The site on this target, a heme-binding protein from Pseudomonadota, poses a problem of mixed chemistry. Aromatic and aliphatic side chains lie among serines and charged groups, so a binder has to cover greasy surface without stranding polar atoms away from water. Here the binder is a nanobody. Every structure and every effect on binding described below comes from a prediction model, and none from an experiment.

Target sequence: MKPEIAQQMAEAAMIHCREAGYQVGVTVVDRFGIPQVFLRDRYAGVHVYETSRRKAWTAVSFRTGTSDLDLATQPGNSSFGIRHLSEALPLGGGLVIDGGGSMVGGIGVSGAPGPDLDDECAQAGIDAVEDQIAF

Starting nanobody: QVQLQESGGGLVQAGGSLRLSCAASGTTDDIVLMGWYRQAPGKEREFVAAILWFGTASYADSVKGRFTISRDNAKNTVYLQMNSLKPEDTAVYYCAVIRYDKELKKLYQYWGQGTQVTVSS

Here is the predicted structure of the unmutated complex.
Amino acid sequence: MKPEIAQQMAEAAMIHCREAGYQVGVTVVDRFGIPQVFLRDRYAGVHVYETSRRKAWTAVSFRTGTSDLDLATQPGNSSFGIRHLSEALPLGGGLVIDGGGSMVGGIGVSGAPGPDLDDECAQAGIDAVEDQIAF
Amino acid sequence: QVQLQESGGGLVQAGGSLRLSCAASGTTDDIVLMGWYRQAPGKEREFVAAILWFGTASYADSVKGRFTISRDNAKNTVYLQMNSLKPEDTAVYYCAVIRYDKELKKLYQYWGQGTQVTVSS
């Protein structure tokens, strides 16, 4: 994904959370989970880089949102090797970025009061640049 | 449905090496994780190593530095290179695969039949 578009996406996600009253960190990764952009809002917590990065990485690694993986990895469900991957964080706030029918990367948001709110901010970031992702 | 075929087990002296292979067939386009577990007699099955489709790997502490996992995505095959083998590595080694079904939003885990590794002192 173009770095300029990744930066616009991250900024839109961060601003969406800020307007909702939350200070977050946002990481956008490429399709291999390598960070392209990280933005931390002024008062976001100390761990938001690591957690937002890991959520984005996890979404790309499993080609799906981290909220779905959270459900799939609860005790009593499929519990195989996901938790043995030290970088995996199956907690809501990570989304796959699709461009032209293909996965082009991932976005992760951390710092809202719950993972559903992190998901909303991540989706707002994607929505803000939707027409530009494939270029 | 995914079918798994393991090979490469056998008998080896302590300090020796073996390489395990596991080929996946069937519905393999959604495989996100491939790995190895092992089960010694009288013990529960334990994690050994796993590797993601883009090459990131994780290992159990007991095998770090001695075992290397790799995969060939074109062949849908995962390998476990086992060096500096110890008698405590003696077990049946099982290939395992996770497939994610986007339509059902479910993880499906598949197991191979196992291959025996015996390390004599």
């Amino acid at each position: 994904m173009k770095p300029e578009i990744a930066q616009q996406m991250a900024e839109a996600a961060m601003i969406h959370c800020r307007e909702a009253g939350y200070q977050v960190g946002v990481t956008v990764v490429d399709r291999f989970g390598i960070p392209q952009v990280f933005l931390r809002d002024r008062y976001a917590g100390v761990h938001v880089y690591e957690t937002s990065r890991r959520k984005a990485w996890t979404a790309v690694s499993f080609r799906t949102g981290t909220s779905d993986l959270d459900l799939a990895t609860q005790p009593g469900n499929s519990s195989f090797g996901i938790r043995h991957l030290s970088e995996a964080l199956p907690l809501g706030g990570g989304l796959v970025i699709d461009g032209g029918g293909s996965m082009v990367g991932g976005i992760g948001v951390s710092g809202a009061p719950g993972p559903d709110l992190d998901d909303e901010c991540a989706q707002a970031g994607i929505d803000a640049v939707e027409d530009q992702i494939a270029f | 449905q995914v079918q798994l075929q393991e090979s490469g087990g056998g008998l080896v002296q302590a300090g020796g090496s073996l390489r395990l292979s596991c080929a996946a067939s069937g519905t393999t386009d959604d495989i996100v994780l491939m790995g190895w577990y092992r089960q010694a007699p009288g013990k529960e099955r334990e994690f050994v190593a796993a590797i993601l489709w883009f090459g990131t790997a994780s290992y159990a502490d007991s095998v770090k530095g001695r075992f290397t996992i790799s995969r060939d995505n074109a062949k849908n095959t995962v390998y476990l290179q086992m060096n500096s083998l110890k008698p405590e590595d003696t077990a049946v080694y099982y290939c395992a695969v996770i497939r994610y079904d986007k339509e059902l939003k479910k993880l499906y885990q598949y197991w191979g039949q196992g291959t025996q590794v015996t390390v004599s002192s």

Residues are numbered sequentially along each chain, not by an antibody scheme. The starting design, which the model cannot place reliably on the target, is the current lead at the outset.

## Candidate 1: position 97

Valine 97, at the base of the binder's CDR3 loop, changes to isoleucine. Without a reliable pose, no contacts can be assigned to the valine. The candidate ranks about the same, and the valine stays. Ile97 makes no consistent contact with the target, so its extra carbon probably has nothing to act on.

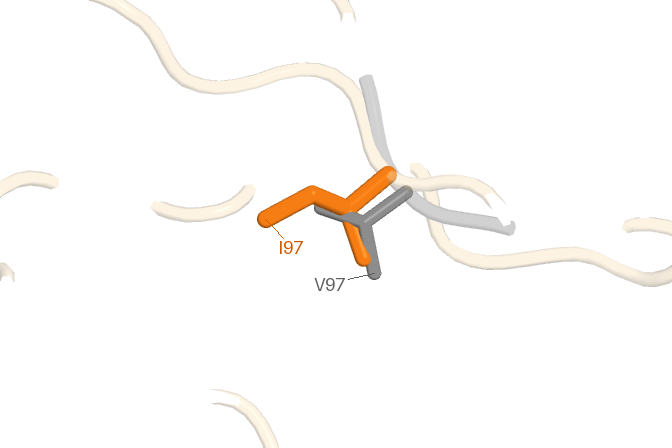
Valine 97 to isoleucine, with the old side chain gray and the new one orange; target residues, blue in close-ups, are too distant to be drawn here. Each close-up shows one of several predicted models, with close polar atoms joined by dashes; some don't hold up in repeat predictions, and the text doesn't count them.

## Candidate 2: position 96

Next door in CDR3, alanine 96, also without known partners, changes to arginine. Predicted affinity falls, and the change is dropped. The pose remains uncertain. A long, charged side chain may fit poorly at the foot of the loop, but no contacts confirm this.

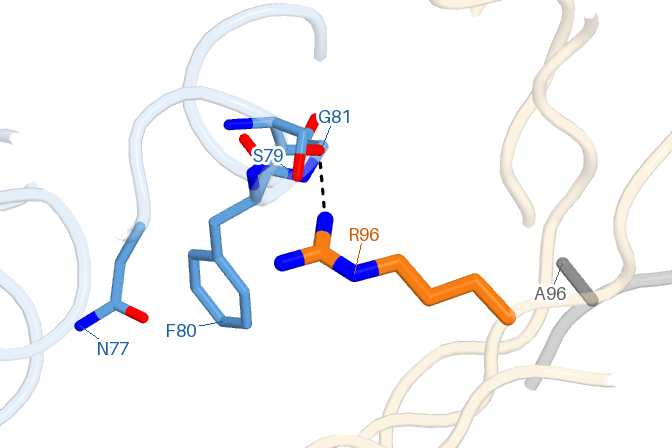
Alanine 96 to arginine, with target residues Asn77, Ser79, Phe80 and Gly81.

## Candidate 3: position 52

In CDR2, leucine 52, whose contacts are still undefined, changes to tyrosine. This ranks lower than the current lead, so leucine is kept. The nanobody again finds no settled position, leaving it unclear whether the ring or its hydroxyl is responsible.

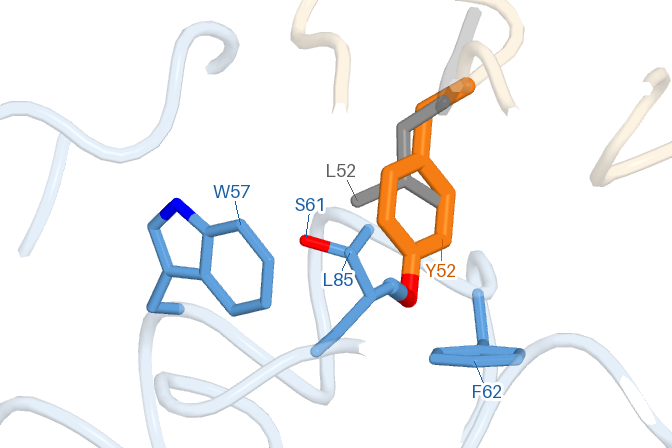
Leucine 52 to tyrosine, with the target's Trp57, Ser61, Phe62 and Leu85.

## Candidate 4: positions 107 and 109

Two CDR3 changes come together: leucine 107 to tyrosine and glutamine 109 to tryptophan. Neither original residue has an established partner. The candidate is expected to be a weaker binder and is set aside. The added rings bring no dependable pose, and their effects cannot be separated.

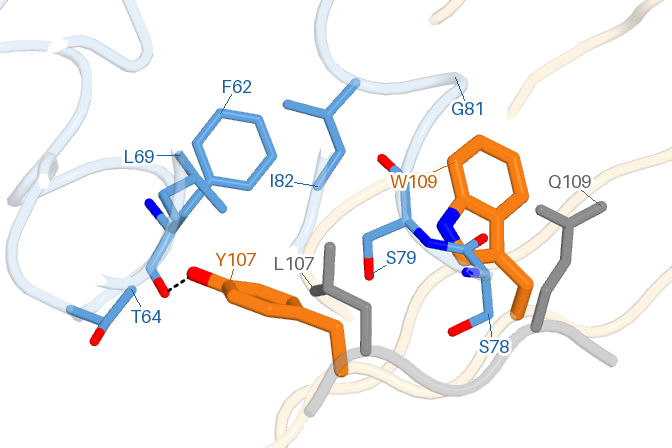
Leucine 107 to tyrosine and glutamine 109 to tryptophan, with target residues including Phe62, Leu69, Ser78 and Ile82.

## Candidate 5: positions 107 and 109 again

The same unplaced pair now changes differently: leucine 107 to phenylalanine and glutamine 109 to methionine. This version comes out behind in the prediction, and neither change is retained. With the docking still unresolved, contacts offer no explanation.

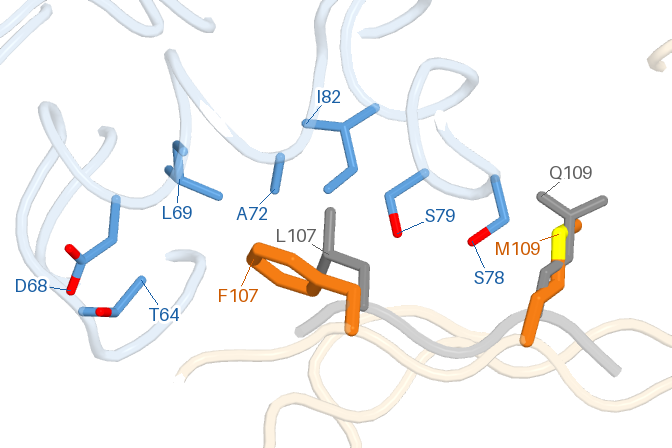
Leucine 107 to phenylalanine and glutamine 109 to methionine, with target residues including Thr64, Leu69, Ser78 and Ile82.

## Candidate 6: position 109 alone

Glutamine 109, still without assigned contacts, changes to isoleucine. The design ranks worse and yields no trustworthy pose, so glutamine remains. Every candidate that makes this position more hydrophobic has lost ground, which suggests a preference for the polar amide, although only this one isolates the position.

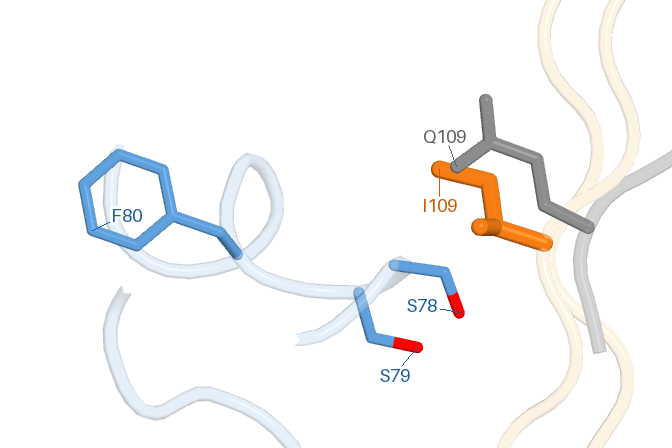
Glutamine 109 to isoleucine, with the target's Ser78, Ser79 and Phe80.

## Candidate 7: position 58

Back in CDR2, serine 58, for which no partners can be named, changes to aspartate. Predicted affinity rises sharply, and this becomes the current lead.

The nanobody now has a defined pose. Asp58 rests against the target's Leu85 and hydrogen-bonds to both the backbone and the side chain of target Ser86. A carboxylate reaches farther than a serine hydroxyl and is a strong acceptor, so it plausibly fastens CDR2 to this target loop.

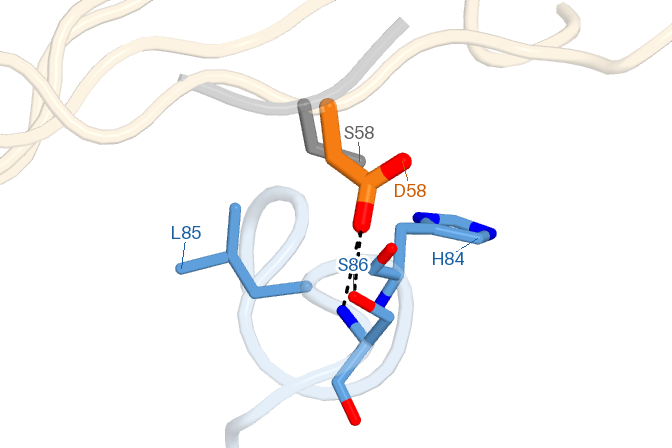
Serine 58 to aspartate, with target residues His84, Leu85 and Ser86.

## Candidate 8: position 58 again

Aspartate 58, which touches target Leu85 and bonds to Ser86, changes to proline. The candidate ranks far lower, and aspartate is retained. The model can no longer place the nanobody with confidence. Proline's side chain cannot form hydrogen bonds, and its ring constrains the backbone; either could account for the loss.

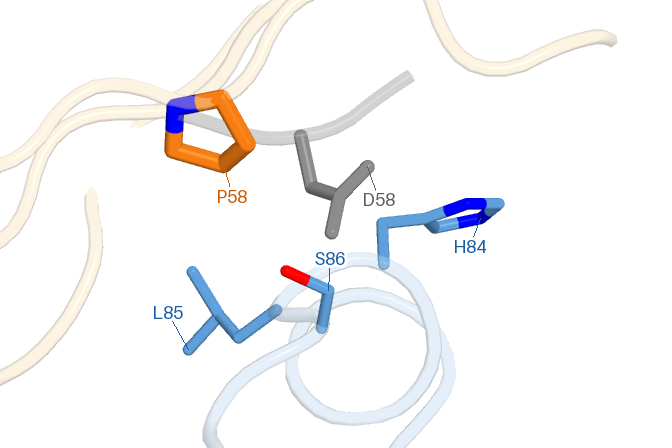
Aspartate 58 to proline, with the target's His84, Leu85 and Ser86.

## Candidate 9: positions 32 and 108

Valine 32 changes to leucine in CDR1, and tyrosine 108 to phenylalanine in CDR3. The valine lies against the target's Phe62 and Arg63, while the tyrosine has no lasting contact. The pair comes out ahead in the prediction, and both changes enter the current lead.

Leu32 keeps the same partners, Phe108 stays out of steady contact, and the binder's Leu33 now meets target Leu85. A better fit of the longer leucine against the Phe62 ring and the Arg63 stem is a reasonable guess, but neither change is tested alone.

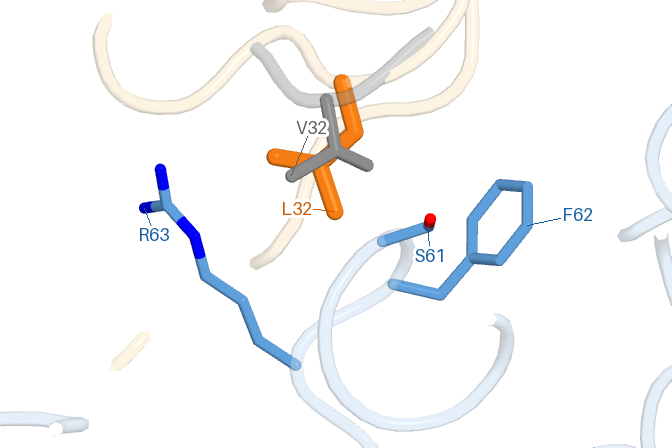
Valine 32 to leucine, with target residues Ser61, Phe62 and Arg63.

## Candidate 10: position 54

Phenylalanine 54 in CDR2, which leans on the target's Trp57 and Ser61, changes to methionine. The result is expected to be a stronger binder and takes over as the current lead.

Met54 touches the same residues, and its neighbours gain contacts: binder Trp53 with target Ser61, and binder Thr56 with target Trp57. Replacing a rigid ring with a flexible chain may let the loop settle closer.

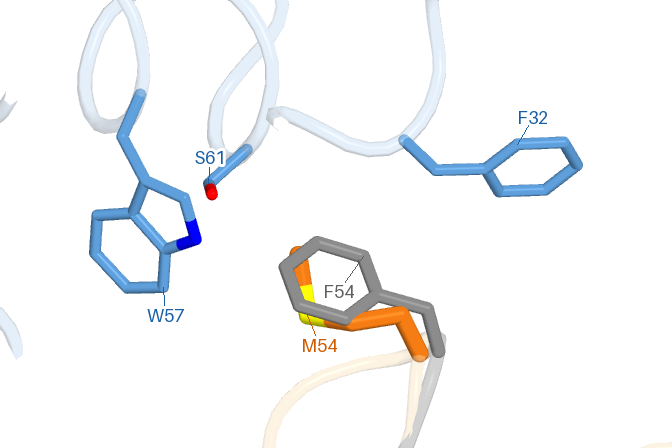
Phenylalanine 54 to methionine, with the target's Phe32, Trp57 and Ser61.

## Candidate 11: position 102

Lysine 102, a CDR3 residue with no persistent target contact, changes to glutamate. Predicted affinity is essentially unchanged, and lysine stays. Glu102 does not engage the target either, which probably explains why reversing the charge matters so little. A hydrogen bond appears between binder Tyr37 and target His84 without evident benefit.

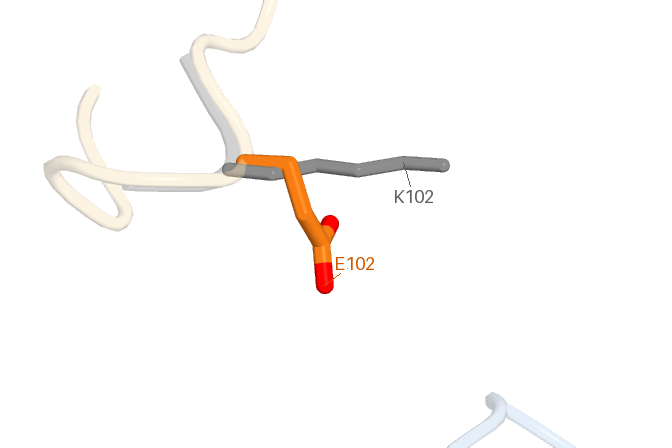
Lysine 102 to glutamate, with no target residue near enough to draw.

## Candidate 12: position 32

Leucine 32, seated against the target's Phe62 and Arg63, changes to tyrosine. Predicted affinity falls steeply, so the current lead keeps its leucine.

Tyr32 still touches both residues, but the salt bridge from binder Asp30 to target Arg63 disappears. Binder Thr56 also loses target Trp57, and binder Asp58 loses target Leu85. Since valine and leucine are both accommodated, the larger, rigid ring seems to push the nanobody out of register.

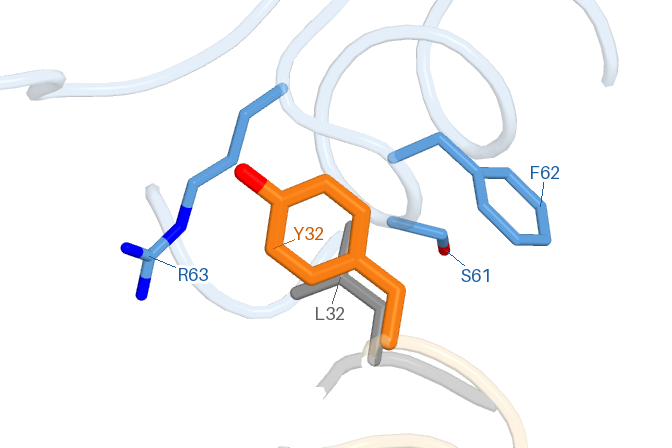
Leucine 32 to tyrosine, with target residues Ser61, Phe62 and Arg63.

## Candidate 13: position 56

In CDR2, threonine 56, whose only partner is target Trp57, changes to tyrosine. This ranks higher and becomes the current lead.

Tyr56 keeps that contact and extends across the target's Leu85 and Glu87, hydrogen-bonding to Ser86 and the backbone of Glu87. The gain probably comes from spanning the target's helix and the adjacent loop, which threonine appears too short to do.

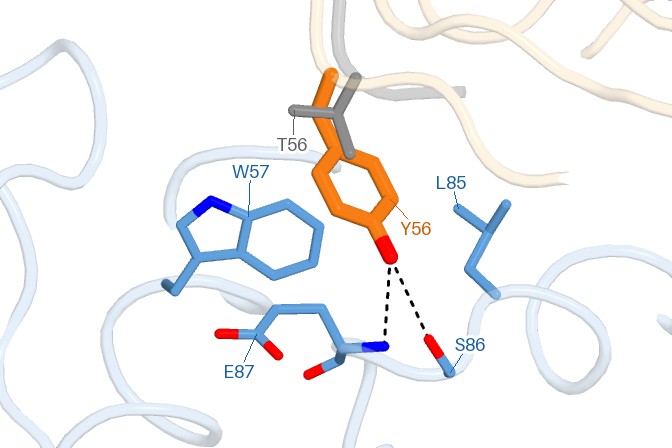
Threonine 56 to tyrosine, with the target's Trp57, Leu85, Ser86 and Glu87.

## Candidate 14: position 56 again

Changing tyrosine 56 to phenylalanine removes the hydroxyl from a residue that covers target Trp57, Leu85 and Glu87 and bonds to Ser86 and the Glu87 backbone. The two designs come out about level in the prediction, and tyrosine is carried forward.

Phe56 preserves the packing but loses the hydrogen bonds. The ring therefore seems to supply most of the advantage over threonine, perhaps because the hydroxyl's bonds only repay the cost of taking it out of water.

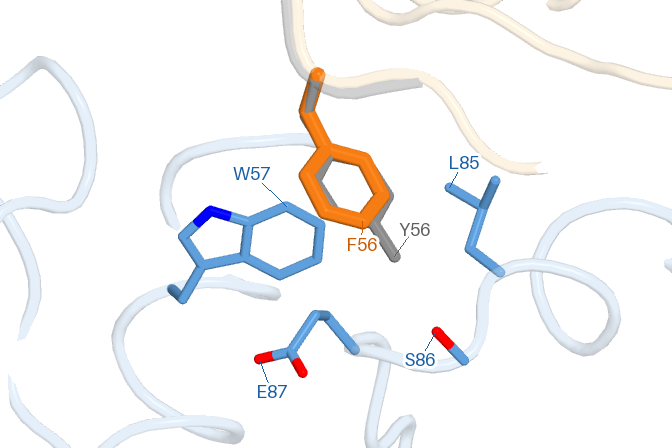
Tyrosine 56 to phenylalanine, with target residues Trp57, Leu85, Ser86 and Glu87.

## Candidate 15: position 58 revisited

Aspartate 58, the binder residue lying on target Leu85 and bonded to Ser86, changes to tryptophan. The candidate is expected to be a much weaker binder and is discarded.

Trp58 contacts the target's His84 and Leu85 and bonds to the backbone of Gly81, a backbone to which binder Tyr37 now also bonds. However, the bonds from position 58 to Ser86 are gone, and the binder's Leu33, Tyr37 and Leu52 lose their packing with target Leu85, His84 and Ser61, respectively. The bulky indole apparently shifts the interface at a cost its new contacts cannot recover.

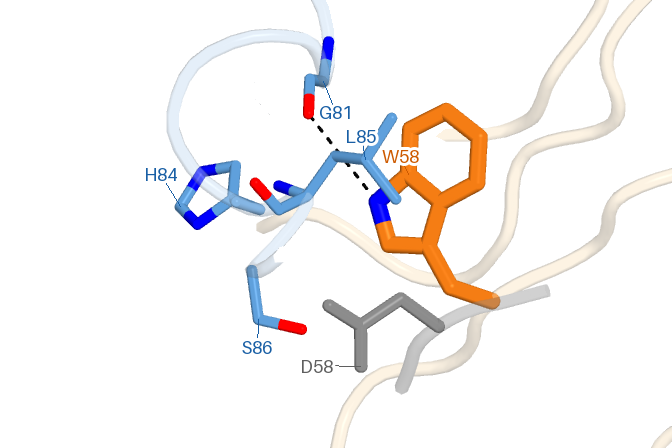
Aspartate 58 to tryptophan, with the target's Gly81, His84, Leu85 and Ser86.

## What this target wants

The best design overall is candidate 13, which ranks far higher than the start and has a confidently predicted interface. It carries valine 32 to leucine, phenylalanine 54 to methionine, threonine 56 to tyrosine, serine 58 to aspartate and tyrosine 108 to phenylalanine.

Final nanobody: QVQLQESGGGLVQAGGSLRLSCAASGTTDDILLMGWYRQAPGKEREFVAAILWMGYADYADSVKGRFTISRDNAKNTVYLQMNSLKPEDTAVYYCAVIRYDKELKKLFQYWGQGTQVTVSS

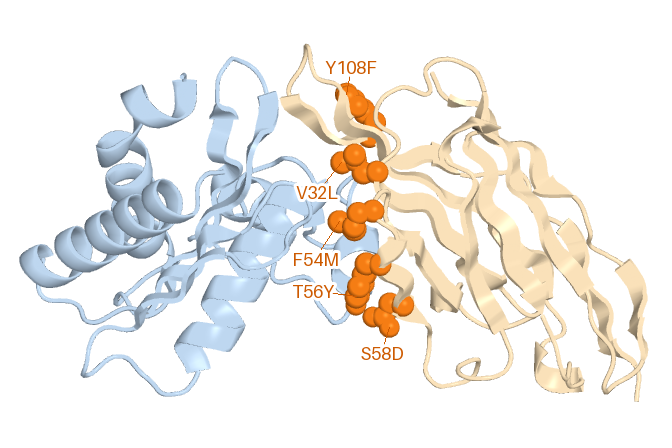
The whole final complex, with the target pale blue, the binder pale orange and the side chains that differ from the start as orange spheres.

The predictions favor an interface built around CDR2. Of the residues tried at binder position 58, they strongly prefer aspartate, the only one seen bonding to target Ser86. They favor an aromatic ring at 56, with or without a hydroxyl, across target Trp57, Leu85 and Glu87, and flexible methionine over phenylalanine at 54, beside target Ser61. Nearby, binder Leu52 sits among target Trp57, Ser61, Phe62 and Leu85, while binder Trp53 meets target Phe32 and bonds to the Ser61 backbone.

In CDR1, the predictions favor an aliphatic residue at 32 against target Phe62 and Arg63, flanked by the binder's salt-bridging Asp30 and hydrophobic Leu33. Framework residues Tyr37 and Phe47 cover target His84. From CDR3, Ile98 touches target Ser79 and Ile82, Tyr100 touches target Arg63, and Gln109 touches target Ser78.

The changes to avoid most are tyrosine at 32 and proline or tryptophan at 58. Arginine at 96, tyrosine at 52 and the hydrophobic replacements involving 109 also rank worse, though they are tested only before a pose emerges. Overall, the predictions favor added bulk where it reaches new target surface while leaving the rest of the interface seated.